# Fitting a helical minibinder to a bacterial regulatory protein

How do you cover a greasy surface when charged side chains and exposed backbone groups lie all around it? A binder has to bury the hydrocarbon while leaving each polar group either a partner or access to water. That is the problem posed by our target, a bacterial regulatory protein, or possibly one domain of it.

Here is the target: MLNIGYGNIVPLNRIIAIVSSDSAPIKRMIHEGQKTGKLVDATYGRKTRSVVITDSGHIVLSAFTADSLAKRADGSYNESNSRKSDD

And here is our starting binder, with 72 residues and three helices: MSETAKLLLKMTKEEAEIAKETGSKDARKSLRMLRKDLVTAAPKITKENRRVLEKTIAIIDEALAIGDALAN

Backbone model:
């Protein structure tokens, strides 16, 4: 499980990518996600710095940098004990 | 393939077309930024989801090769 702050948790096996929000493809993804209701805003009013792209059809906005979230993903995965879910 | 994976590929292809058609410095820079994040993320995600990243990177690499050549 990845803790992206403010009580939001994303299963690691559902993550496609953790990316900066600065690139044009990602900015367009954010816009499209707002239009289709698939955006999860986890910034709590702070500037969006990164996006967690999931394979569940949702994209998650975070105020943490992509690098910071990537480091948390390593720690969160190791903390979840050694068993893996194939789902 | 999931809807968000399809969306990532679609949005990347759109920027790739701009880079290939015009050699846009902004489009090429944006694709390089995304490529870096995908490479950084790949070892930390599942094998199945990494295949989506690899496909996206391949699209970026093609677009940069063409767009860089056009910009010269």
């Amino acid at each position: 499980m990845l803790n992206i702050g403010y009580g939001n948790i994303v299963p690691l096996n559902r993550i496609i990518a953790i990316v900066s929000s600065d690139s044009a493809p990602i900015k367009r993804m954010i816009h499209e996600g707002q239009k289709t209701g698939k955006l999860v805003d986890a910034t709590y009013g702070r500037k969006t710095r990164s996006v967690v792209i999931t394979d569940s059809g949702h994209i998650v906005l975070s105020a943490f940098t992509a690098d910071s979230l990537a480091k948390r993903a390593d720690g969160s995965y190791n903390e979840s004990n050694s068993r893996k879910s194939d789902d | 393939m999931s809807e968000t994976a399809k969306l990532l590929l679609k949005m990347t292809k759109e920027e790739a077309e701009i880079a290939k058609e015009t050699g846009s410095k902004d489009a090429r820079k944006s694709l390089r930024m995304l490529r870096k994040d995908l490479v950084t993320a790949a070892p930390k995600i599942t094998k199945e989801n990494r295949r989506v990243l690899e496909k996206t990177i391949a699209i970026i690499d093609e677009a940069l090769a063409i767009g860089d050549a056009l910009a010269n």

Every structure and outcome we discuss is computed rather than measured, so real binding may differ.

## Round 1: T4L, E14N, E15D and A41K

The binder with T4L, E14N, E15D and A41K is predicted to underperform the starting design, our first running best. Leu4 gains nonpolar contacts but gives up Thr4's hydrogen bond to the backbone of target Thr54. Asn14 loses a salt bridge to target Arg28, Asp15 keeps one with less packing, and Lys41 adds one to target Asp67. We cannot separate these effects, and all four substitutions are dropped.

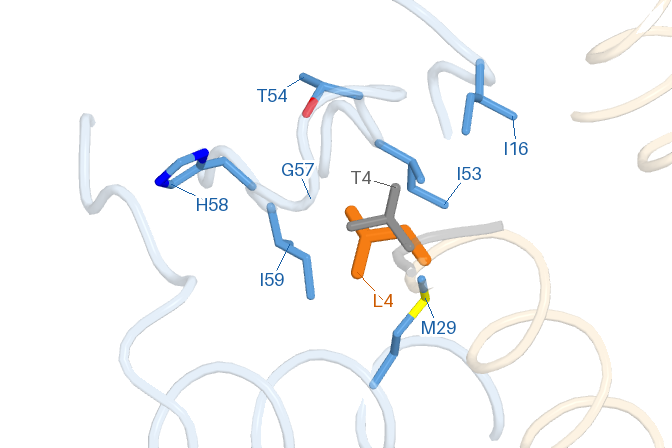
T4L beside target Ile53, Thr54 and Gly57, with the old side chain gray, the new one orange and target residues blue. Here and below, any dashes link polar atoms that lie close in one sampled model; the text goes by what most predictions agree on, which may be fewer bonds.

## Round 2: E14R

The E14R variant keeps its predicted affinity. A salt bridge to target Arg28 gives way to two positive side chains lying together, which suggests that this bridge contributes little. With nothing gained, Glu14 stays.

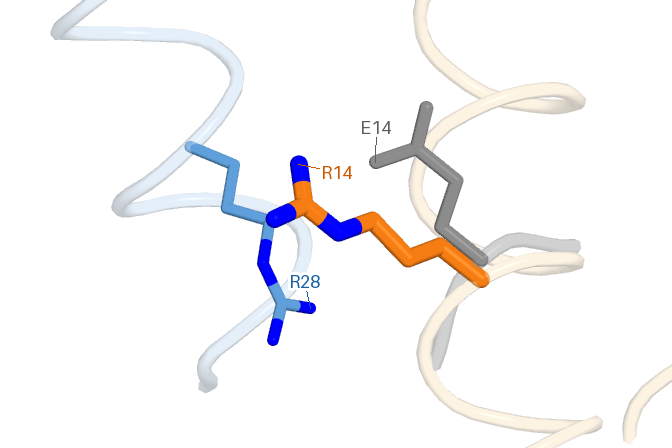
E14R next to target Arg28.

## Round 3: L8Q

L8Q is expected to leave the binder far less able to bind the target. Leu8 rests against target Met29 and Ile53, whereas the glutamine variant cannot be placed reliably at all. A polar amide is probably costly to bury among these greasy side chains, and we keep leucine.

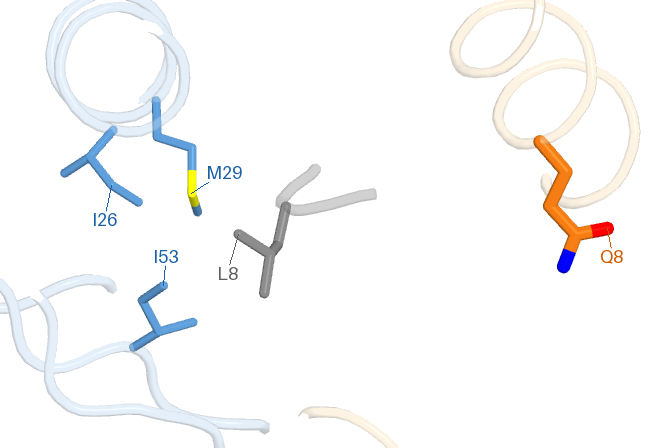
L8Q, overlaid on the earlier design's pose, with target Ile26, Met29 and Ile53.

## Round 4: S30N

The binder with S30N is predicted to outbind the running best. In the second helix, Ser30 touches target Ser23 and hydrogen-bonds to the backbone of Ala24. Asparagine preserves both interactions and also packs against target Ala24 and Pro25. Its extra reach plausibly improves the fit, though contacts shift elsewhere too. We carry S30N forward.

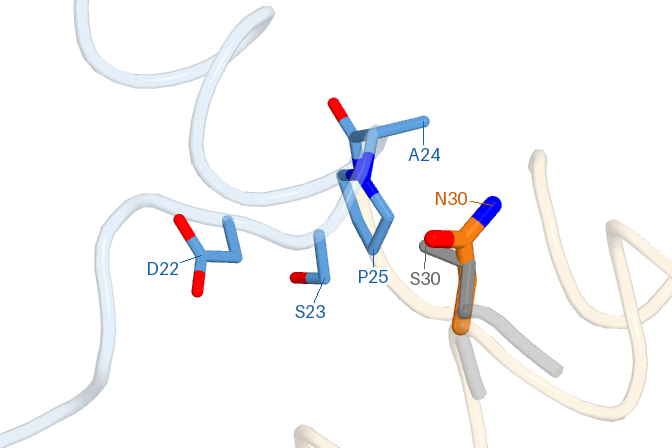
S30N with target Ser23, Ala24 and Pro25.

## Round 5: A41W

The A41W variant gains predicted affinity. Ala41, farther along the second helix, has no lasting contact with the target. Tryptophan reaches target Leu12, Ile15, Ala17, Ile18, Ala70 and Ala73, and hydrogen-bonds to the backbone of Ile18. The large ring appears to fill a nonpolar hollow that alanine leaves empty. Binder Lys36 also picks up a salt bridge to target Asp67. A41W joins the running best.

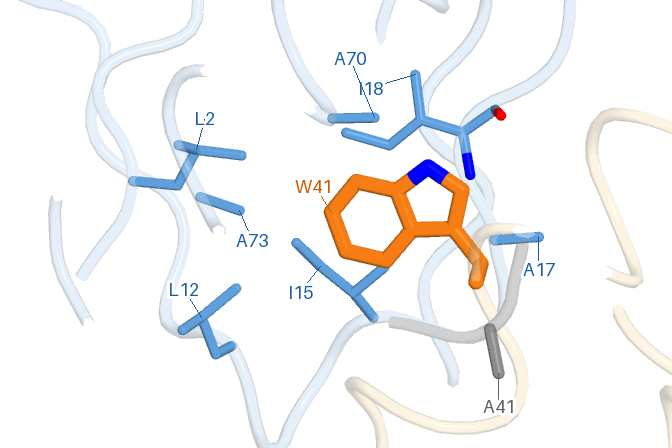
A41W among target Leu12, Ile15, Ile18, Ala70 and Ala73.

## Round 6: M11E, E14Y, M33L and I45V

Together, M11E, E14Y, M33L and I45V are expected to leave the binder better able to bind. Glu11 retains methionine's contacts and adds a salt bridge to target Arg28, while Tyr14 trades a bridge to that arginine for packing. Leu33 adds a contact with target Ser20, and Val45 draws back from target Ile15 and Ile16. No single substitution can take the credit, and all four go forward.

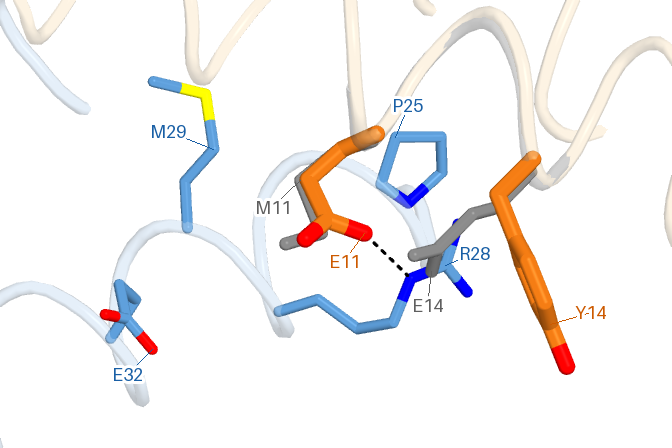
M11E and E14Y around target Pro25, Arg28 and Met29.

## Round 7: L7F, L8I, E11D and N30R

The binder with L7F, L8I, E11D and N30R is predicted to fall far short of the running best. Phe7 shifts from target Glu32 toward Arg28, and both Ile8 and Asp11 lose target Met29. Arg30 gives up the hydrogen bond to target Ala24 and only grazes the surface. The fit seems to loosen in several places at once, and we discard the set.

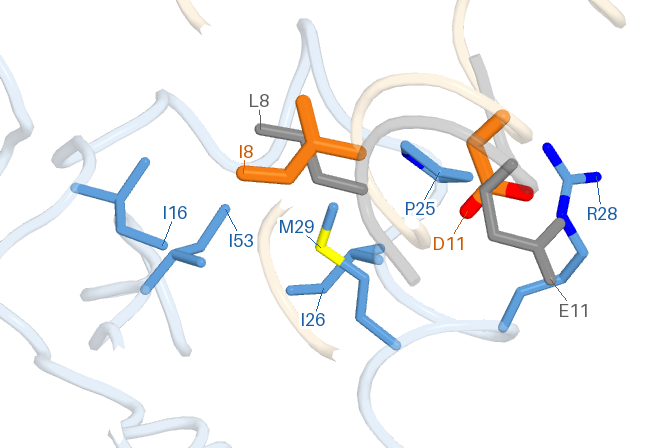
E11D and L8I with target Pro25, Arg28, Met29 and Ile53.

## Round 8: E11Y

The E11Y variant holds on to its modelled affinity. Tyrosine loses the salt bridge and backbone hydrogen bond to target Arg28, yet still lies against Pro25, Arg28 and Met29. Packing, it seems, can stand in for charge pairing here. Glu11 stays.

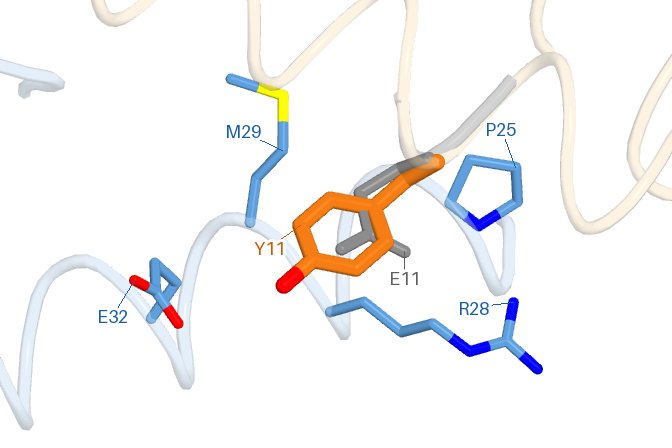
E11Y against target Pro25, Arg28 and Met29.

## Round 9: K47A

K47A is expected to leave the binder just as able to bind. Neither side chain at this third-helix position makes steady contact with the target, which likely explains the indifference. Lys47 remains.

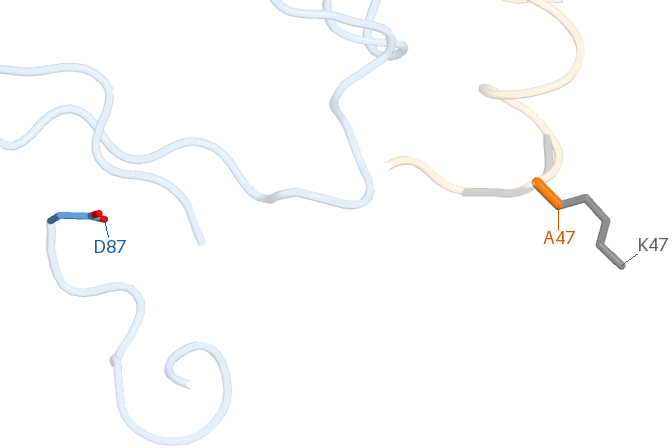
K47A, shown with target Asp87.

## Round 10: L7A, T40F, W41I and R50Y

The binder with L7A, T40F, W41I and R50Y underperforms the running best in the prediction. Ile41 loses tryptophan's hydrogen bond and its reach to target Leu12, Ile15 and Ala73, while Ala7 scarcely meets target Met29. Phe40 settles on target Ala70, and position 50 stays out of contact. Underfilling the hollow is a plausible cause, though it is not tested alone. We keep none of these.

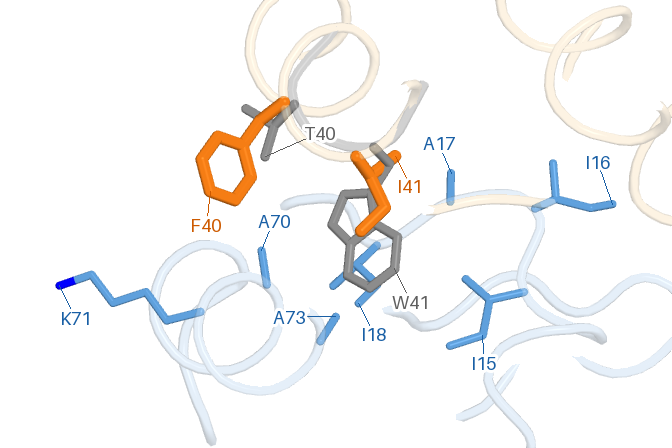
W41I and T40F near target Ala17, Ile18 and Ala70.

## Round 11: L38W

The L38W variant suffers a large loss of predicted affinity. Leu38 only brushes target Ala17 and Val19, while tryptophan presses on both and on Ile53. Meanwhile, binder Leu8 loses target Ile53, and binder Asn30 loses its hydrogen bond to Ala24. The added bulk probably pries existing contacts apart, so Leu38 stays.

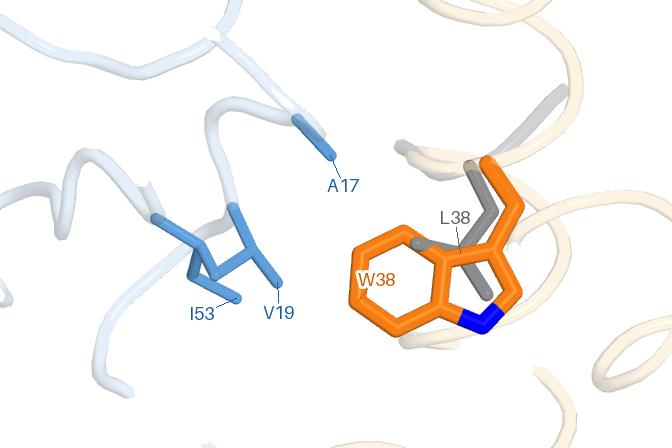
L38W with target Ala17, Val19 and Ile53.

## Round 12: L7M

L7M is expected to leave binding about where it was. Methionine, similarly sized and also nonpolar, touches target Met29 and Glu32 just as leucine does. We retain Leu7.

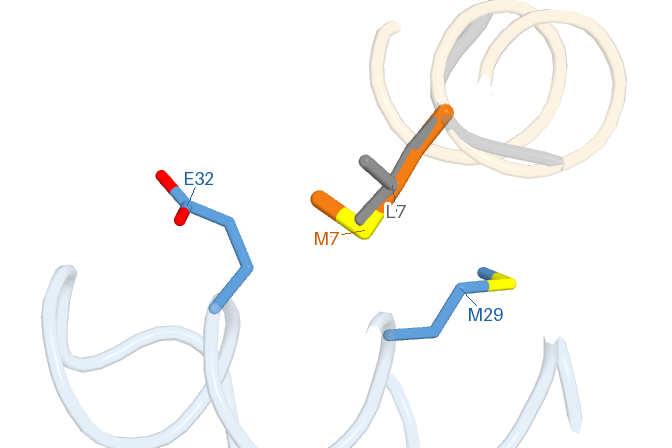
L7M beside target Met29 and Glu32.

## Round 13: T4I, L8F, E15R and L53F

The binder with T4I, L8F, E15R and L53F is predicted to trail the running best by a wide margin. Ile4 and Phe8 spread over more of the target, and Phe53 keeps leucine's partners. But Ile4 loses the hydrogen bond to target Thr54, Arg15 loses the salt bridge to target Arg28, and binder Tyr14 slips off that arginine. Broader nonpolar contact apparently fails to compensate, and the set is dropped.

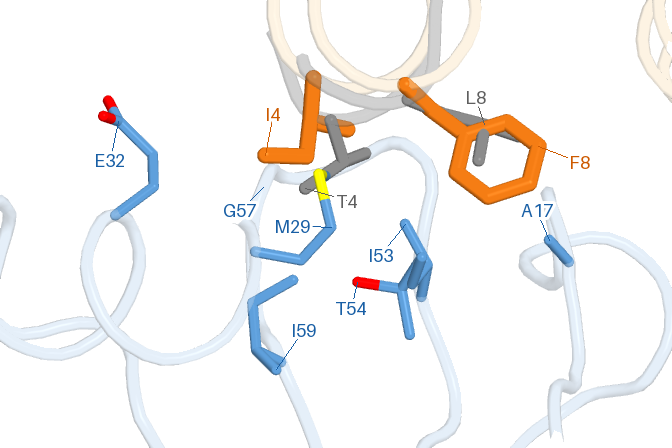
T4I and L8F among target Met29, Ile53, Thr54 and Ile59.

## Round 14: E54D

The E54D variant keeps its computed affinity. This third-helix residue gets shorter with the same charge, and has no steady target contact before or after. The running best is unchanged.

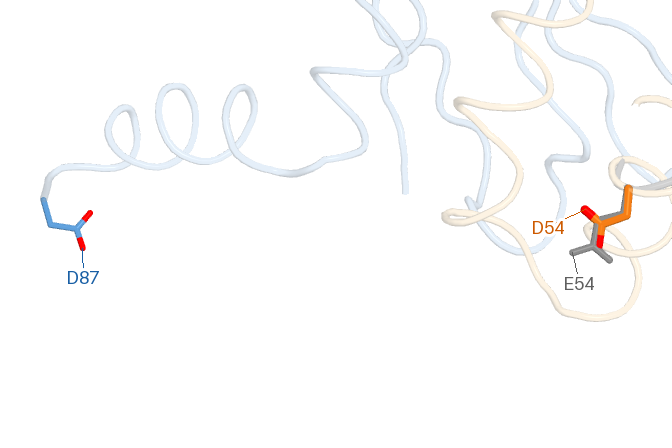
E54D, shown with target Asp87.

## Round 15: L7V, E11M, Y14F and E15K

L7V, E11M, Y14F and E15K are expected to leave the binder much less able to bind. Phe14 still leans on target Arg28, but both salt bridges to it vanish, and Val7 loses most of leucine's packing. Methionine occupies position 11 in the starting design too, so the trouble may lie in leaving Arg28 with no acidic partner on the binder. None of these goes forward.

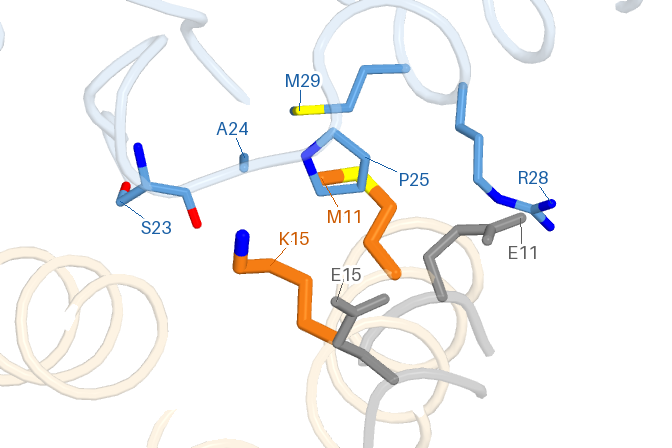
E11M and E15K near target Ser23, Pro25 and Arg28.

## Round 16: S2K, T12L, Y14R and T46H

The binder with S2K, T12L, Y14R and T46H is predicted to underperform the running best severely. Lys2 still touches target Asp55, Leu12 loses a faint contact with target Pro25, and His46 eases off target Asn13. Arg14 puts a positive charge beside target Arg28, although round 2 tolerates that. Binder Glu11 and Asn30 also lose hydrogen bonds, but the contacts do not reveal which substitution is responsible. We reject the set.

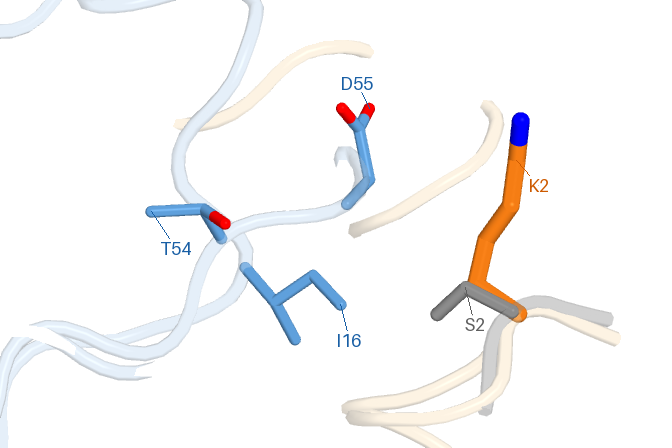
S2K with target Ile16, Thr54 and Asp55.

## The design with M11E, E14Y, S30N, M33L, A41W and I45V

The overall best is the design from round 6. It is predicted to bind far better than the start, and its interface is modelled with confidence.

Here is its sequence: MSETAKLLLKETKYEAEIAKETGSKDARKNLRLLRKDLVTWAPKVTKENRRVLEKTIAIIDEALAIGDALAN

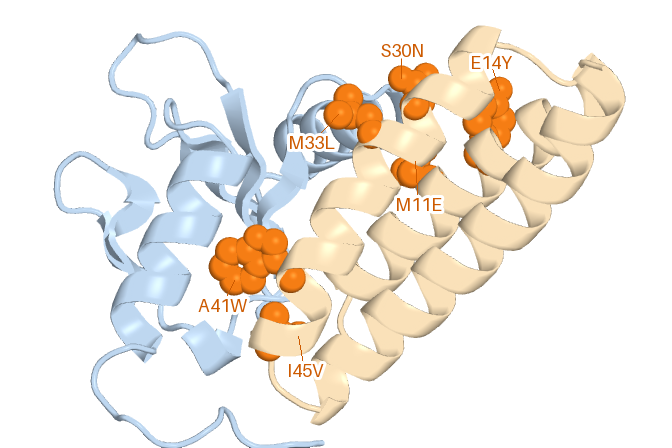
The final complex, with the target pale blue, the binder pale orange and the substituted side chains as orange spheres.

So what does this target want? The predictions favor tryptophan at binder position 41 and asparagine at 30, each helpful as a single substitution, and each combining packing with a hydrogen bond to the target's backbone. They favor leucine at 8, against target Met29 and Ile53, and accept leucine or methionine at 7. Binder Leu34, Asp37, Asn49 and Leu53 also line the interface, though none is tested alone.

Around target Arg28, the favored arrangement has glutamate or tyrosine at binder position 11, tyrosine at 14 and glutamate at 15. The case for those last two, as for the hydrogen-bonding Thr4, rests on grouped substitutions and is less certain.

Finally, the predictions argue against polar glutamine at 8, a bulky ring at 38 and, more tentatively, removing every acid that faces target Arg28. They reward added bulk where the target has room for it and the neighboring contacts survive.